# Designing an antibody Fv against a Hyphomicrobiales ribonucleoside-diphosphate reductase

The target was a ribonucleoside-diphosphate reductase from Hyphomicrobiales, possibly a single domain of the enzyme. The site lay across two helical stretches and the neighboring strands and loops, and combined acidic, basic and hydrophobic side chains.

Target sequence: MTRKPPPYKRRCFAFNFTHEGHLYRASASRYPDGRLAEIFLDVGKFNSPLQQNAETAAVLVSLLLQHGVDADTILHSVRGPIATALEMAVAP

Starting Fv: VH: DVQLKQSGSSLVQPSQSLSVTCTVSGFGSTISRDHWVRQSPGKGLEWLGVILRSGIAKYNAAFISRLSITKDNSKSQVFFKMNSLQARDTAIYYCARTELVKNRAFGMGYWGQGTSVTVSS VL: DIQVTQTPSSLSASLGGKVTITCKTSQDVNDFLAWYQHKPGKGPRLLIHYTSNLHPGIPSRFSGSGSGRDYSFSISNLEPEDIATYYCLQQANPTTFGGGTKLEIK

Folding the sequences together gives this model.
């Protein structure tokens, strides 16, 4: 399965949520056909383990989405704030 | 295939509460969210709120003070409760489900049969 | 919250003809715009989601287009079963139906 990178000119939907007492900011972008392409996750704690984990999880989920993996398959396997972010992102 | 069945009383006196249960059956996506929508004679369709699989709920601002949506995933049930009903709340109340389709899940493709609610004056 | 203005409120058209319904939103809804059919005595039926994607089982004579704040829905080759009220729905933040369009066919 070949990676489909997100479009250069992206329309993003931004949202936030709280998970275990921490405020997360997330955004998601889509391909022109409406499929989810990319997710970003930020907790605002520069160089912290929480921030590094959030960034890494978002990159890995984005790569999976860009390789055509269904979001429900990803949600079966992941836990924590990235799972909440993905659930909210699939349908605003 | 996914089916939504509603249960609850259709006749409500003013100032009482409405409770409707939506039971979801059939095979579907593991990512879903359940909406509540009403159809009133004068206003057409109104979106009332949504609950995510995780239990996160969002509400129409006009209803947030008197509306509660909760769920029990072990029973595949969604619970709708609206307080302080008045004559203007006379409507058909629907539950509806958005299912994920190829990493997209924003249409309400499955609907309950509706619960006709009359608020007597 | 995002306001949705749907026009016209009612419409009369000939069998076999074409109609177009418009929804305008107060803010950019990022293509999160769907179209529903509602007949008396039945629940609403999803026709189109994400501006232009036909829901499975919906005939291709139904179509949608638009972007930003301006969205259109069309039915071509009108058939008697198309008599209904049609609604747009924005789902960007939070979720809002348009006022509806009653379609009659003569």
């Amino acid at each position: 399965m070949t990676r489909k990178p997100p479009p250069y000119k992206r329309r993003c939907f931004a949202f936030n949520f709280t998970h275990e007492g921490h405020l997360y900011r997330a955004s998601a972008s889509r391909y022109p056909d409406g499929r989810l392409a990319e997710i970003f996750l930020d907790v605002g704690k520069f160089n912290s383990p929480l921030q590094q984990n959030a960034e890494t999880a978002a990159v890995l989920v984005s790569l999976l989405l860009q390789h055509g993996v269904d979001a429900d398959t990803i949600l079966h396997s992941v836990r924590g704030p990235i799972a909440t972010a993905l659930e909210m992102a699939v349908a605003p | 295939d996914v089916q939504l069945k509603q249960s609850g009383s259709s006749l409500v006196q003013p100032s009482q509460s409405l409770s409707v249960t939506c039971t979801v059956s059939g095979f579907g996506s593991t990512i879903s969210r359940d909406h509540w929508v009403r159809q009133s004679p004068g206003k057409g369709l109104e979106w009332l709120g949504v609950i995510l699989r995780s239990g996160i709920a969002k509400y129409n601002a006009a209803f947030i003070s008197r509306l509660s949506i909760t769920k029990d995933n072990s029973k595949s049930q969604v619970f709708f409760k609206m307080n302080s009903l008045q004559a203007r709340d006379t409507a058909i109340y629907y539950c509806a489900r958005t299912e994920l389709v190829k990493n997209r899940a924003f249409g309400m493709g499955y609907w309950g049969q509706g619960t006709s609610v009359t608020v007597s004056s | 919250d995002i306001q949705v203005t749907q026009t016209p409120s009612s419409l009369s058209a000939s069998l076999g003809g074409k109609v177009t319904i418009t929804c305008k939103t107060s803010q950019d809804v990022n293509d999160f715009l769907a179209w529903y059919q509602h007949k008396p005595g039945k629940g609403p039926r999803l026709l189109i989601h994400y501006t232009s994607n036909l829901h499975p089982g919906i005939p291709s004579r139904f179509s949608g287009s638009g972007s930003g704040r301006d969205y259109s829905f069309s039915i071509s080759n009108l058939e008697p079963e198309d008599i209904a009220t049609y609604y747009c729905l924005q789902q960007a933040n939070p979720t809002t139906f348009g006022g509806g369009t009653k379609l009659e066919i003569k």

All structures and binding changes here were computed from modelled interfaces, and none was measured. HC and LC mark the antibody's heavy and light chains, each numbered sequentially, and residues without either label belong to the target. Each variant was made from, and compared with, the baseline, meaning the best design up to that point.

In the starting model, CDR-H1 and CDR-H2 met the helices around Asp72 and Glu87, CDR-H3 reached Arg35 and Asp70, and the light chain faced Arg11 and Arg30.

## Variant 1

HC Ser29→Ala + HC Leu52→Phe + LC Tyr50→Ser left predicted affinity about the same. HC Phe52 packed against Glu87 and Met88 as the leucine had, and HC Ala29 gave up only a marginal contact with Asp72. The short LC Ser50 lost the tyrosine's packing on Arg30, Asp33 and Gly34. Gains elsewhere, including an HC Arg53 hydrogen bond to the Leu75 backbone, may have compensated. The baseline was kept.

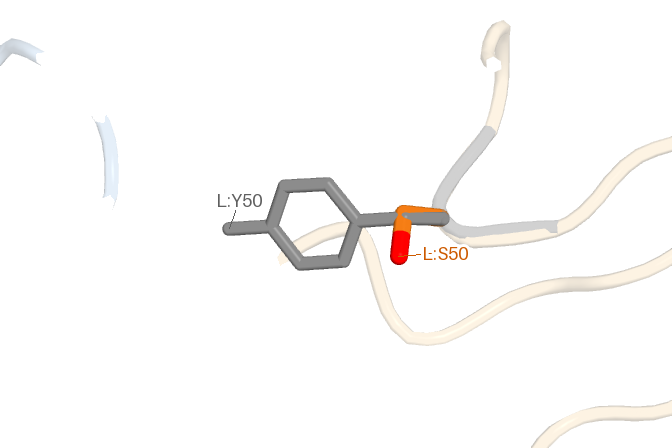
LC Tyr50→Ser, with the old binder laid onto the new pose, the old side chain gray and the new one orange; target residues, blue in close-ups, are too distant to appear here. The close-ups each come from a single predicted structure, whose polar contacts are dashed; the discussion ignores those that don't recur across predictions.

## Variant 2

HC Ile31→Val + HC Arg33→His + LC Ala92→Met was computed to be neutral and was not adopted. In CDR-H1, the shorter HC Val31 kept Val90 but lost Ala71, Asp72 and Leu75. HC His33 retained the arginine's hydrogen bond to the Glu87 backbone, though not the one to Ala91. In CDR-L3, LC Met92 packed on Phe13, which alanine had only grazed, possibly offsetting those losses.

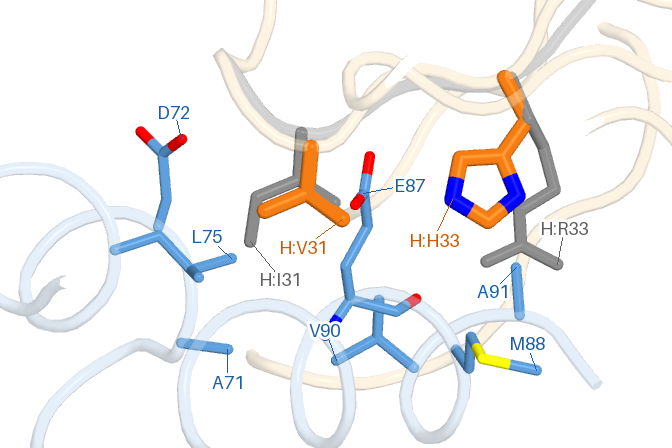
HC Arg33→His and HC Ile31→Val, with target Ala71, Asp72, Leu75, Glu87, Val90 and Ala91.

## Variant 3

With HC Leu52→Trp alone, predicted affinity held steady, and the baseline stood. The indole lay against Glu87 and Met88, the same partners leucine had, while HC Arg33 lost its bond to the Glu87 backbone. This CDR-H2 position apparently had room for a large ring, but bulk alone brought no benefit.

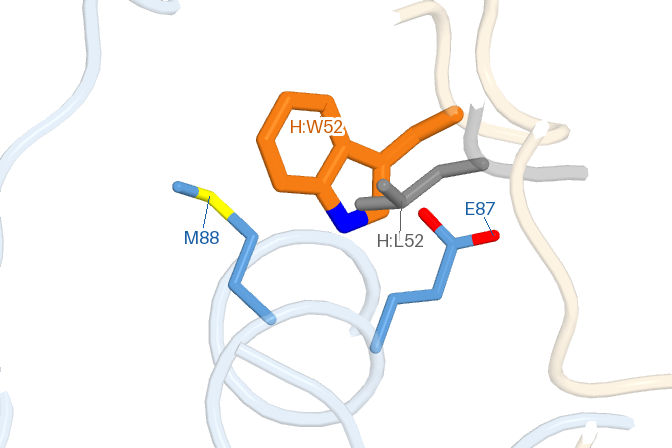
HC Leu52→Trp beside target Glu87 and Met88.

## Variant 4

LC Phe32→Tyr made no appreciable difference to predicted binding. The CDR-L1 ring still packed on Arg30 and Pro92, and it added a contact with Phe13 and a hydrogen bond to Arg30. An exposed hydrogen bond often does little more than replace one to water, which may explain the flat result. The mutation was dropped.

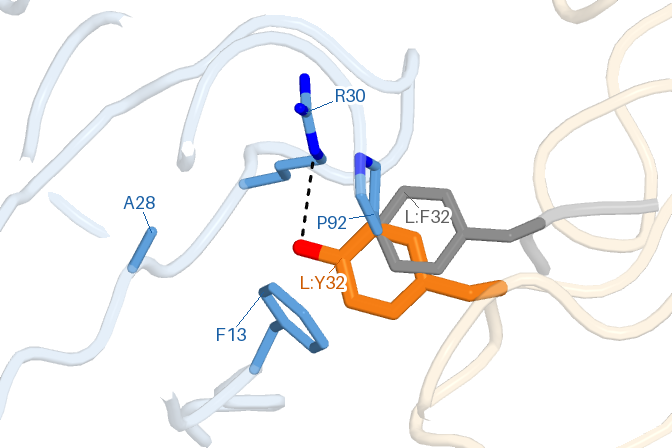
LC Phe32→Tyr among target Phe13, Arg30 and Pro92.

## Variant 5

HC Thr30→Pro + HC Ala105→Leu + LC Phe32→Leu was expected to be a weaker binder and was set aside. The model could not place it reliably, so its contacts were unknown. HC Thr30 had sat at the edge of Asp72 and His76, HC Ala105 near Val90 and Ala91, and LC Phe32 on Arg30 and Pro92. Proline restricts the backbone and lacks an amide hydrogen, so it may have disturbed CDR-H1, but it was not tested alone.

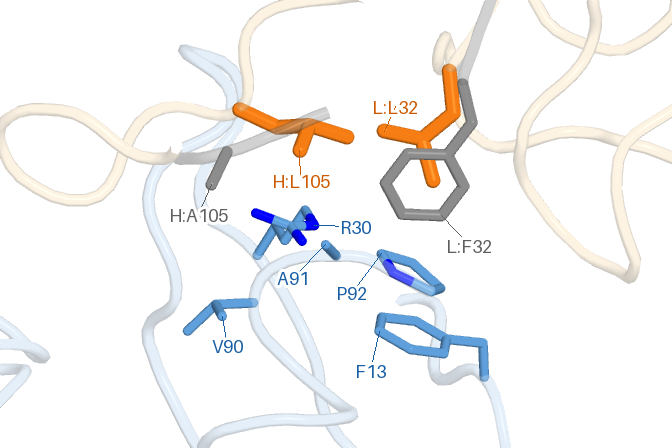
LC Phe32→Leu and HC Ala105→Leu, with target Phe13, Arg30, Val90, Ala91 and Pro92.

## Variant 6

LC Asn30→Glu was computed to be neither favorable nor unfavorable, leaving the baseline in place. The asparagine had packed on Arg11 and hydrogen bonded to it. Despite its complementary charge, the glutamate only brushed Arg11 and Cys12, and LC Asp28 lost its salt bridge to Arg11. With LC Asp28 and LC Asp31 already nearby, another acid may have had little to add.

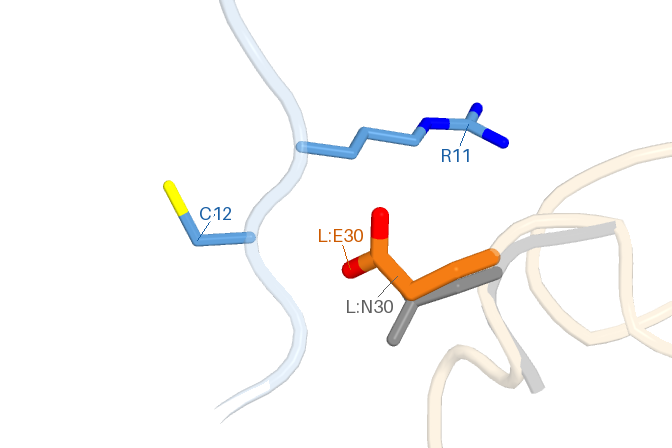
LC Asn30→Glu near target Arg11 and Cys12.

## Variant 7

Predicted affinity fell with HC Ser54→Lys + HC Asn103→Arg + LC Asn30→Gln, which was rejected. No dependable pose emerged. All three original residues had made hydrogen bonds: HC Ser54 to Glu87, HC Asn103 to the Ala71 backbone and LC Asn30 to Arg11. Longer side chains may have missed that short-range geometry, even though the new positive charges had Glu87 and Asp70 close by.

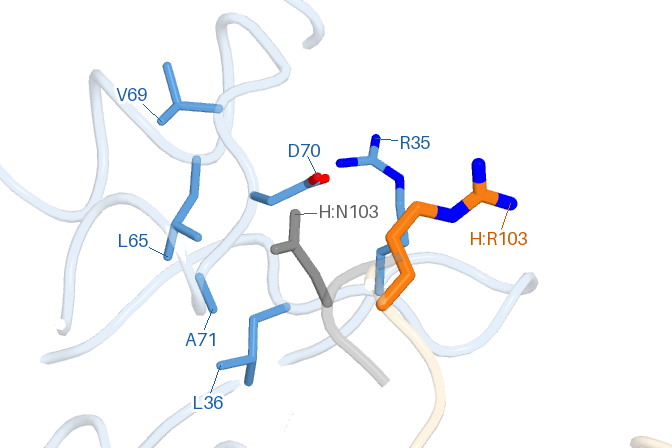
HC Asn103→Arg, with target Arg35, Leu36, Leu65, Val69, Asp70 and Ala71.

## Variant 8

HC Ile31→Arg + HC Arg104→Asn + LC Asn30→Gln was less likely to bind, by the model, and was discarded. Its placement was uncertain. HC Ile31 had rested on a mostly nonpolar patch formed by Ala71, Asp72, Leu75 and Val90, plausibly a poor home for arginine. However, HC Arg104, which had packed on Gly34 and Arg35, and the Arg11 partner LC Asn30 changed too, so the cause stayed open.

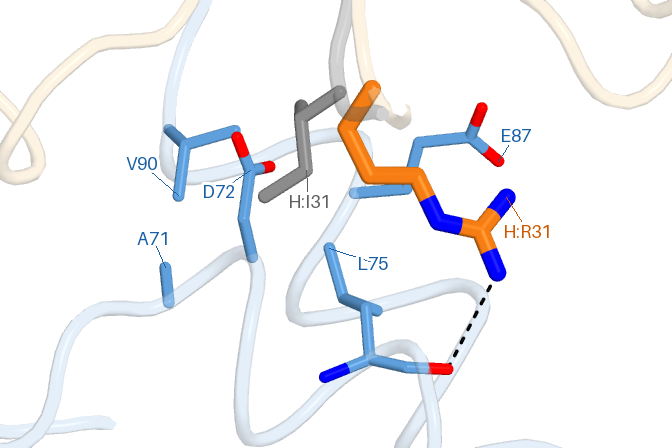
HC Ile31→Arg, with target Ala71, Asp72, Leu75, Glu87 and Val90.

## Variant 9

HC Ser54→Arg + LC Asp31→Arg + LC Asn53→Lys was computed to be unfavorable and was not kept. The model found no convincing binding arrangement. Reversing the charge of LC Asp31 removed a salt-bridge partner for Arg11 and could have introduced repulsion. HC Ser54 had been hydrogen bonded to Glu87, while LC Asn53 had scarcely reached Asp33. The three effects could not be separated.

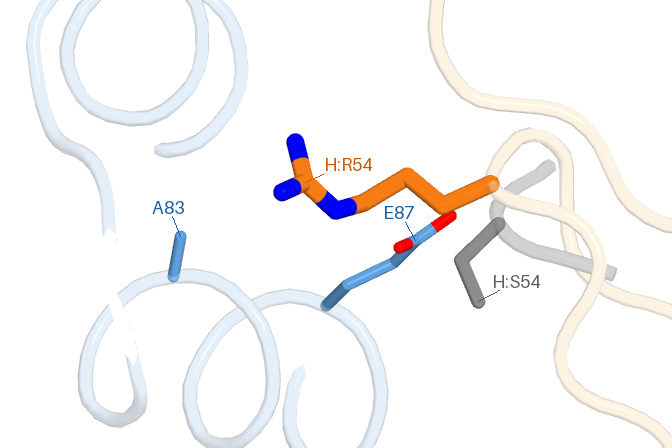
HC Ser54→Arg near target Ala83 and Glu87.

## Variant 10

For HC Ile56→Thr + HC Asn103→Tyr + LC Ala92→Asp, predicted affinity fell sharply, and the baseline was retained. There was no trustworthy pose to inspect. HC Asn103 had been the most engaged of the three, packing on Asp70 and bonding to the Ala71 backbone, and a ring may not have fitted there. LC Asp92 put a charge near the hydrophobic Phe13, another possible cost. HC Ile56 had only skimmed Thr84.

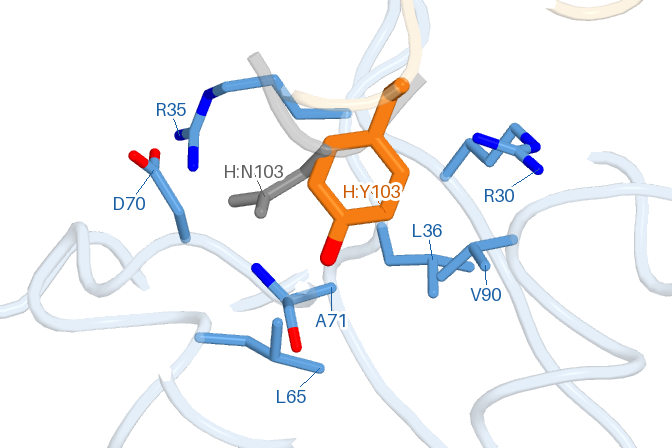
HC Asn103→Tyr, with target Arg30, Arg35, Leu36, Leu65, Asp70 and Ala71.

## Variant 11

HC Arg33→Ile + HC Leu100→Ile + LC Ala92→Tyr was expected to be a stronger binder and became the baseline. HC Ile33 traded arginine's hydrogen bonds to the Glu87 and Ala91 backbones for nonpolar packing on Val90 and Ala91. HC Ile100 left Asp72 and lightly touched Val90, and LC Tyr92 packed on Phe13. Elsewhere, HC Ile56 reached Met88 and LC Asp28 lost its salt bridge. Better coverage of hydrophobic surface was a plausible explanation, though no single mutation could be credited.

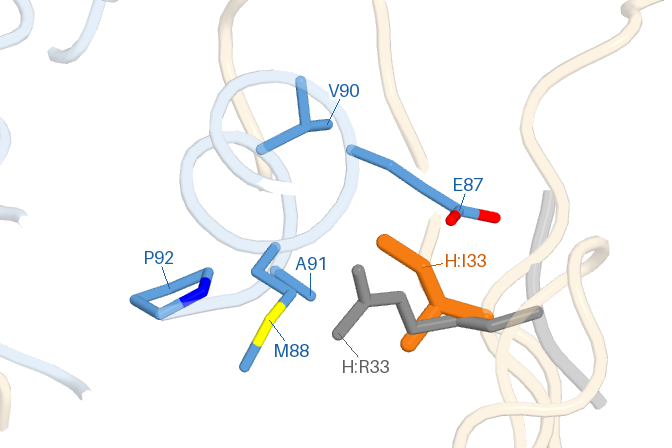
HC Arg33→Ile, with target Glu87, Met88, Val90, Ala91 and Pro92.

## Variant 12

Predicted affinity was essentially unchanged by LC Phe32→Ala + LC Tyr50→Trp + LC Gln91→Phe, so the baseline stayed. LC Ala32 kept Phe13 but lost Arg11, Arg30 and Pro92. LC Trp50 added Phe13 to the tyrosine's packing partners while giving up a hydrogen bond to Arg30, and LC Phe91 packed on Pro92, which the glutamine had hardly met. The new rings seemed to cover much of the surface the old one vacated.

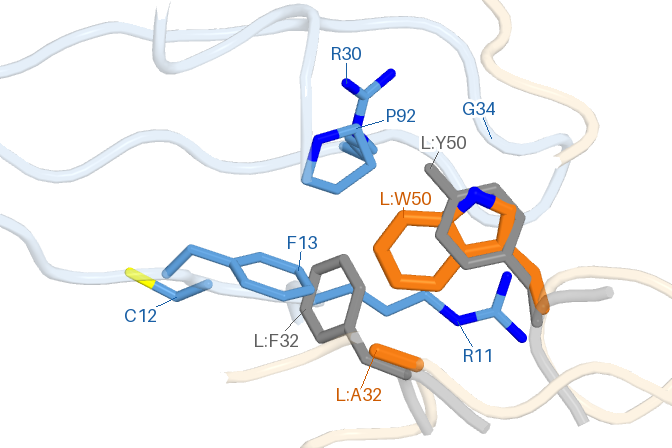
LC Tyr50→Trp and LC Phe32→Ala, with target Arg11, Phe13, Arg30, Gly34 and Pro92.

## Variant 13

HC Ser29→Thr + HC Ser54→Tyr + LC Pro94→Ser lowered predicted affinity and was not carried forward. HC Thr29 lost the hydrogen bond that serine made to Asp72 in this baseline. HC Tyr54 packed on Leu75 and Glu87 and kept its main-chain bond to Glu87, but lost the side-chain one. LC Ser94 gave up a faint contact with Pro92. This was another unfavorable variant with a large residue at HC 54, suggesting, without isolating, a preference for a small one.

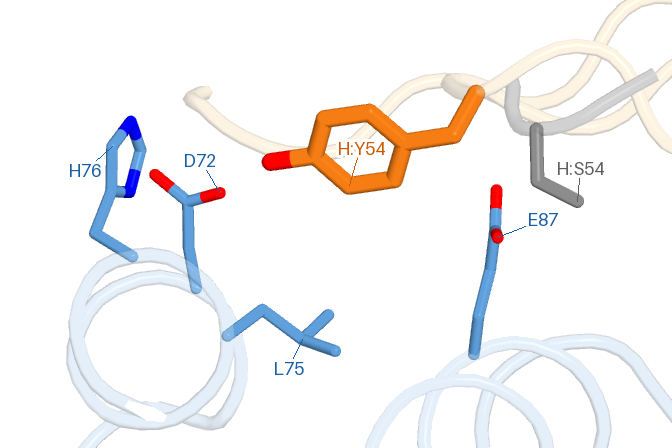
HC Ser54→Tyr, with target Asp72, Leu75, His76 and Glu87.

## Variant 14

Predicted affinity rose with HC Leu52→Tyr, which entered the baseline. The ring preserved leucine's packing on Glu87 and Met88 and extended it to Ala91, while the hydroxyl hydrogen bonded to the backbones of Ala91 and Pro92. Nearby, HC Ile56 moved from Met88 to Phe17, and HC Phe106 took up Val90 as HC Ile31 and HC Ile33 left it. Phenylalanine and tryptophan had appeared here in neutral variants, so the hydroxyl was the likely advantage, although those were built on an earlier baseline.

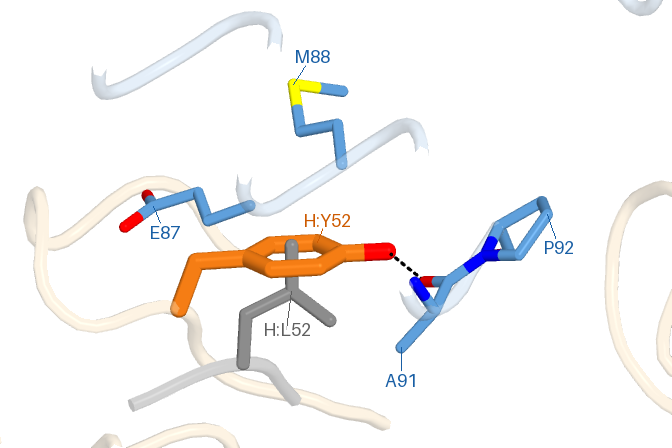
HC Leu52→Tyr, with target Glu87, Met88, Ala91 and Pro92.

## Variant 15

HC Ile33→Val + HC Arg53→Ser + HC Ala105→Leu was computed to be favorable and was adopted. HC Val33 kept the packing on Glu87 and Ala91. HC Ser53 replaced arginine's salt bridge to Glu87 and bond to the Leu75 backbone with main-chain and side-chain hydrogen bonds to Glu87. HC Ser54 lost its bonds to that glutamate, while the HC Ser32 backbone gained one. HC Leu105 packed on Pro92, where alanine had made no lasting contact. The smaller residues may have let the loops settle around Glu87.

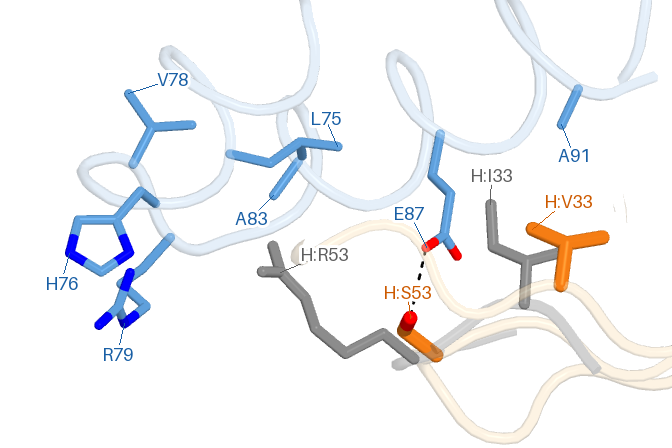
HC Arg53→Ser and HC Ile33→Val, with target Leu75, His76, Arg79, Ala83, Glu87 and Ala91.

## Variant 16

HC Ser29→Gly + HC Thr30→Ala + LC Phe32→Leu was more likely to bind, by the model, and replaced the baseline. Both heavy-chain mutations removed side-chain hydrogen bonds to Asp72. However, HC Ala30 kept its main-chain bond to Asp72 and packed on Leu75 and His76, and the HC Ile31 backbone gained a bond to Asp72. CDR-H1 may thus have fitted the helix better. LC Leu32 kept Arg30 but lost Phe13 and Pro92, and LC Asp28 regained its Arg11 salt bridge.

With both leucines of variant 5 now present in favorable variants, proline became the likelier cause of that earlier predicted loss, although the backgrounds differed.

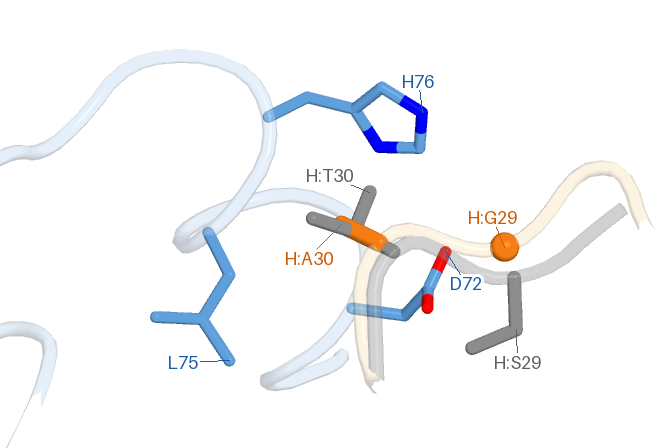
HC Thr30→Ala and HC Ser29→Gly beside target Asp72, Leu75 and His76.

## Variant 17

HC Ile100→Ala + LC Asp31→Glu + LC Tyr92→Phe left predicted affinity level and was not adopted. HC Ala100 lost the packing on Val90 and Ala91, whereas the longer LC Glu31 turned a marginal contact with Arg11 into a salt bridge. LC Phe92 packed on Phe13 as tyrosine had, so that contact did not need the hydroxyl. Gains and losses may have cancelled.

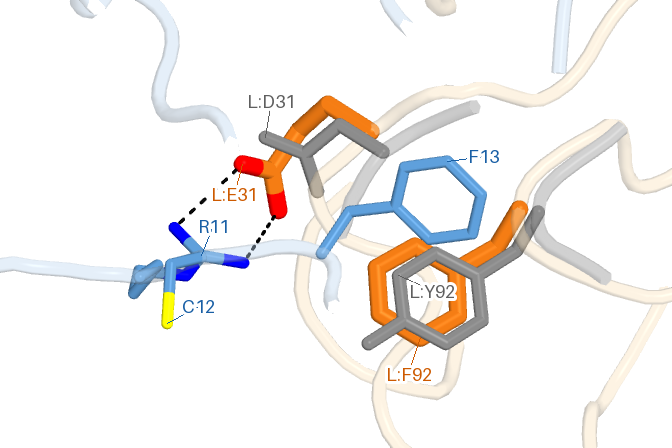
LC Tyr92→Phe and LC Asp31→Glu, with target Arg11, Cys12 and Phe13.

## The final design

Variant 16 was the best overall, with a confidently modelled interface and much higher predicted affinity than the start. It carried HC Ser29→Gly + HC Thr30→Ala + HC Arg33→Val + HC Leu52→Tyr + HC Arg53→Ser + HC Leu100→Ile + HC Ala105→Leu + LC Phe32→Leu + LC Ala92→Tyr.

Final Fv: VH: DVQLKQSGSSLVQPSQSLSVTCTVSGFGGAISVDHWVRQSPGKGLEWLGVIYSSGIAKYNAAFISRLSITKDNSKSQVFFKMNSLQARDTAIYYCARTEIVKNRLFGMGYWGQGTSVTVSS VL: DIQVTQTPSSLSASLGGKVTITCKTSQDVNDLLAWYQHKPGKGPRLLIHYTSNLHPGIPSRFSGSGSGRDYSFSISNLEPEDIATYYCLQQYNPTTFGGGTKLEIK

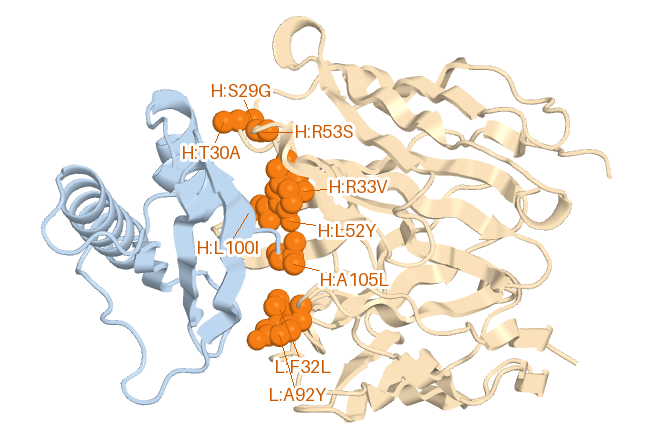
The final complex, with the target pale blue, the binder pale orange and side chains that differ from the start as orange spheres.

## What the predictions favored

Against the helices, the predictions favored compact residues that hydrogen bonded to the two acids. The backbones of HC Ala30 and HC Ile31 engaged Asp72, and HC Ser32 and HC Ser53 engaged Glu87. The adjoining nonpolar surface suited aliphatic side chains: HC Ile31 on Ala71 and Leu75, HC Val33 on Ala91, and HC Ile100 on Val90 and Ala91. HC Tyr52, the only mutation favorable in isolation, combined a ring on Met88 with a hydroxyl reaching the Ala91 backbone.

In CDR-H3, HC Asn103 bonded to the backbones of Leu36, Val69 and Ala71, and HC Arg104 paired with Asp33. The light chain tolerated more variation, with the best design placing acidic and polar residues at LC 28 and LC 30 against Arg11, and an aromatic ring at LC 92 on Phe13.

The predictions argued against large residues at HC 54 and HC 103, proline at HC 30, arginine at HC 31 or LC 31, and aspartate at LC 92. Each appeared only alongside other mutations, so these warnings remained tentative.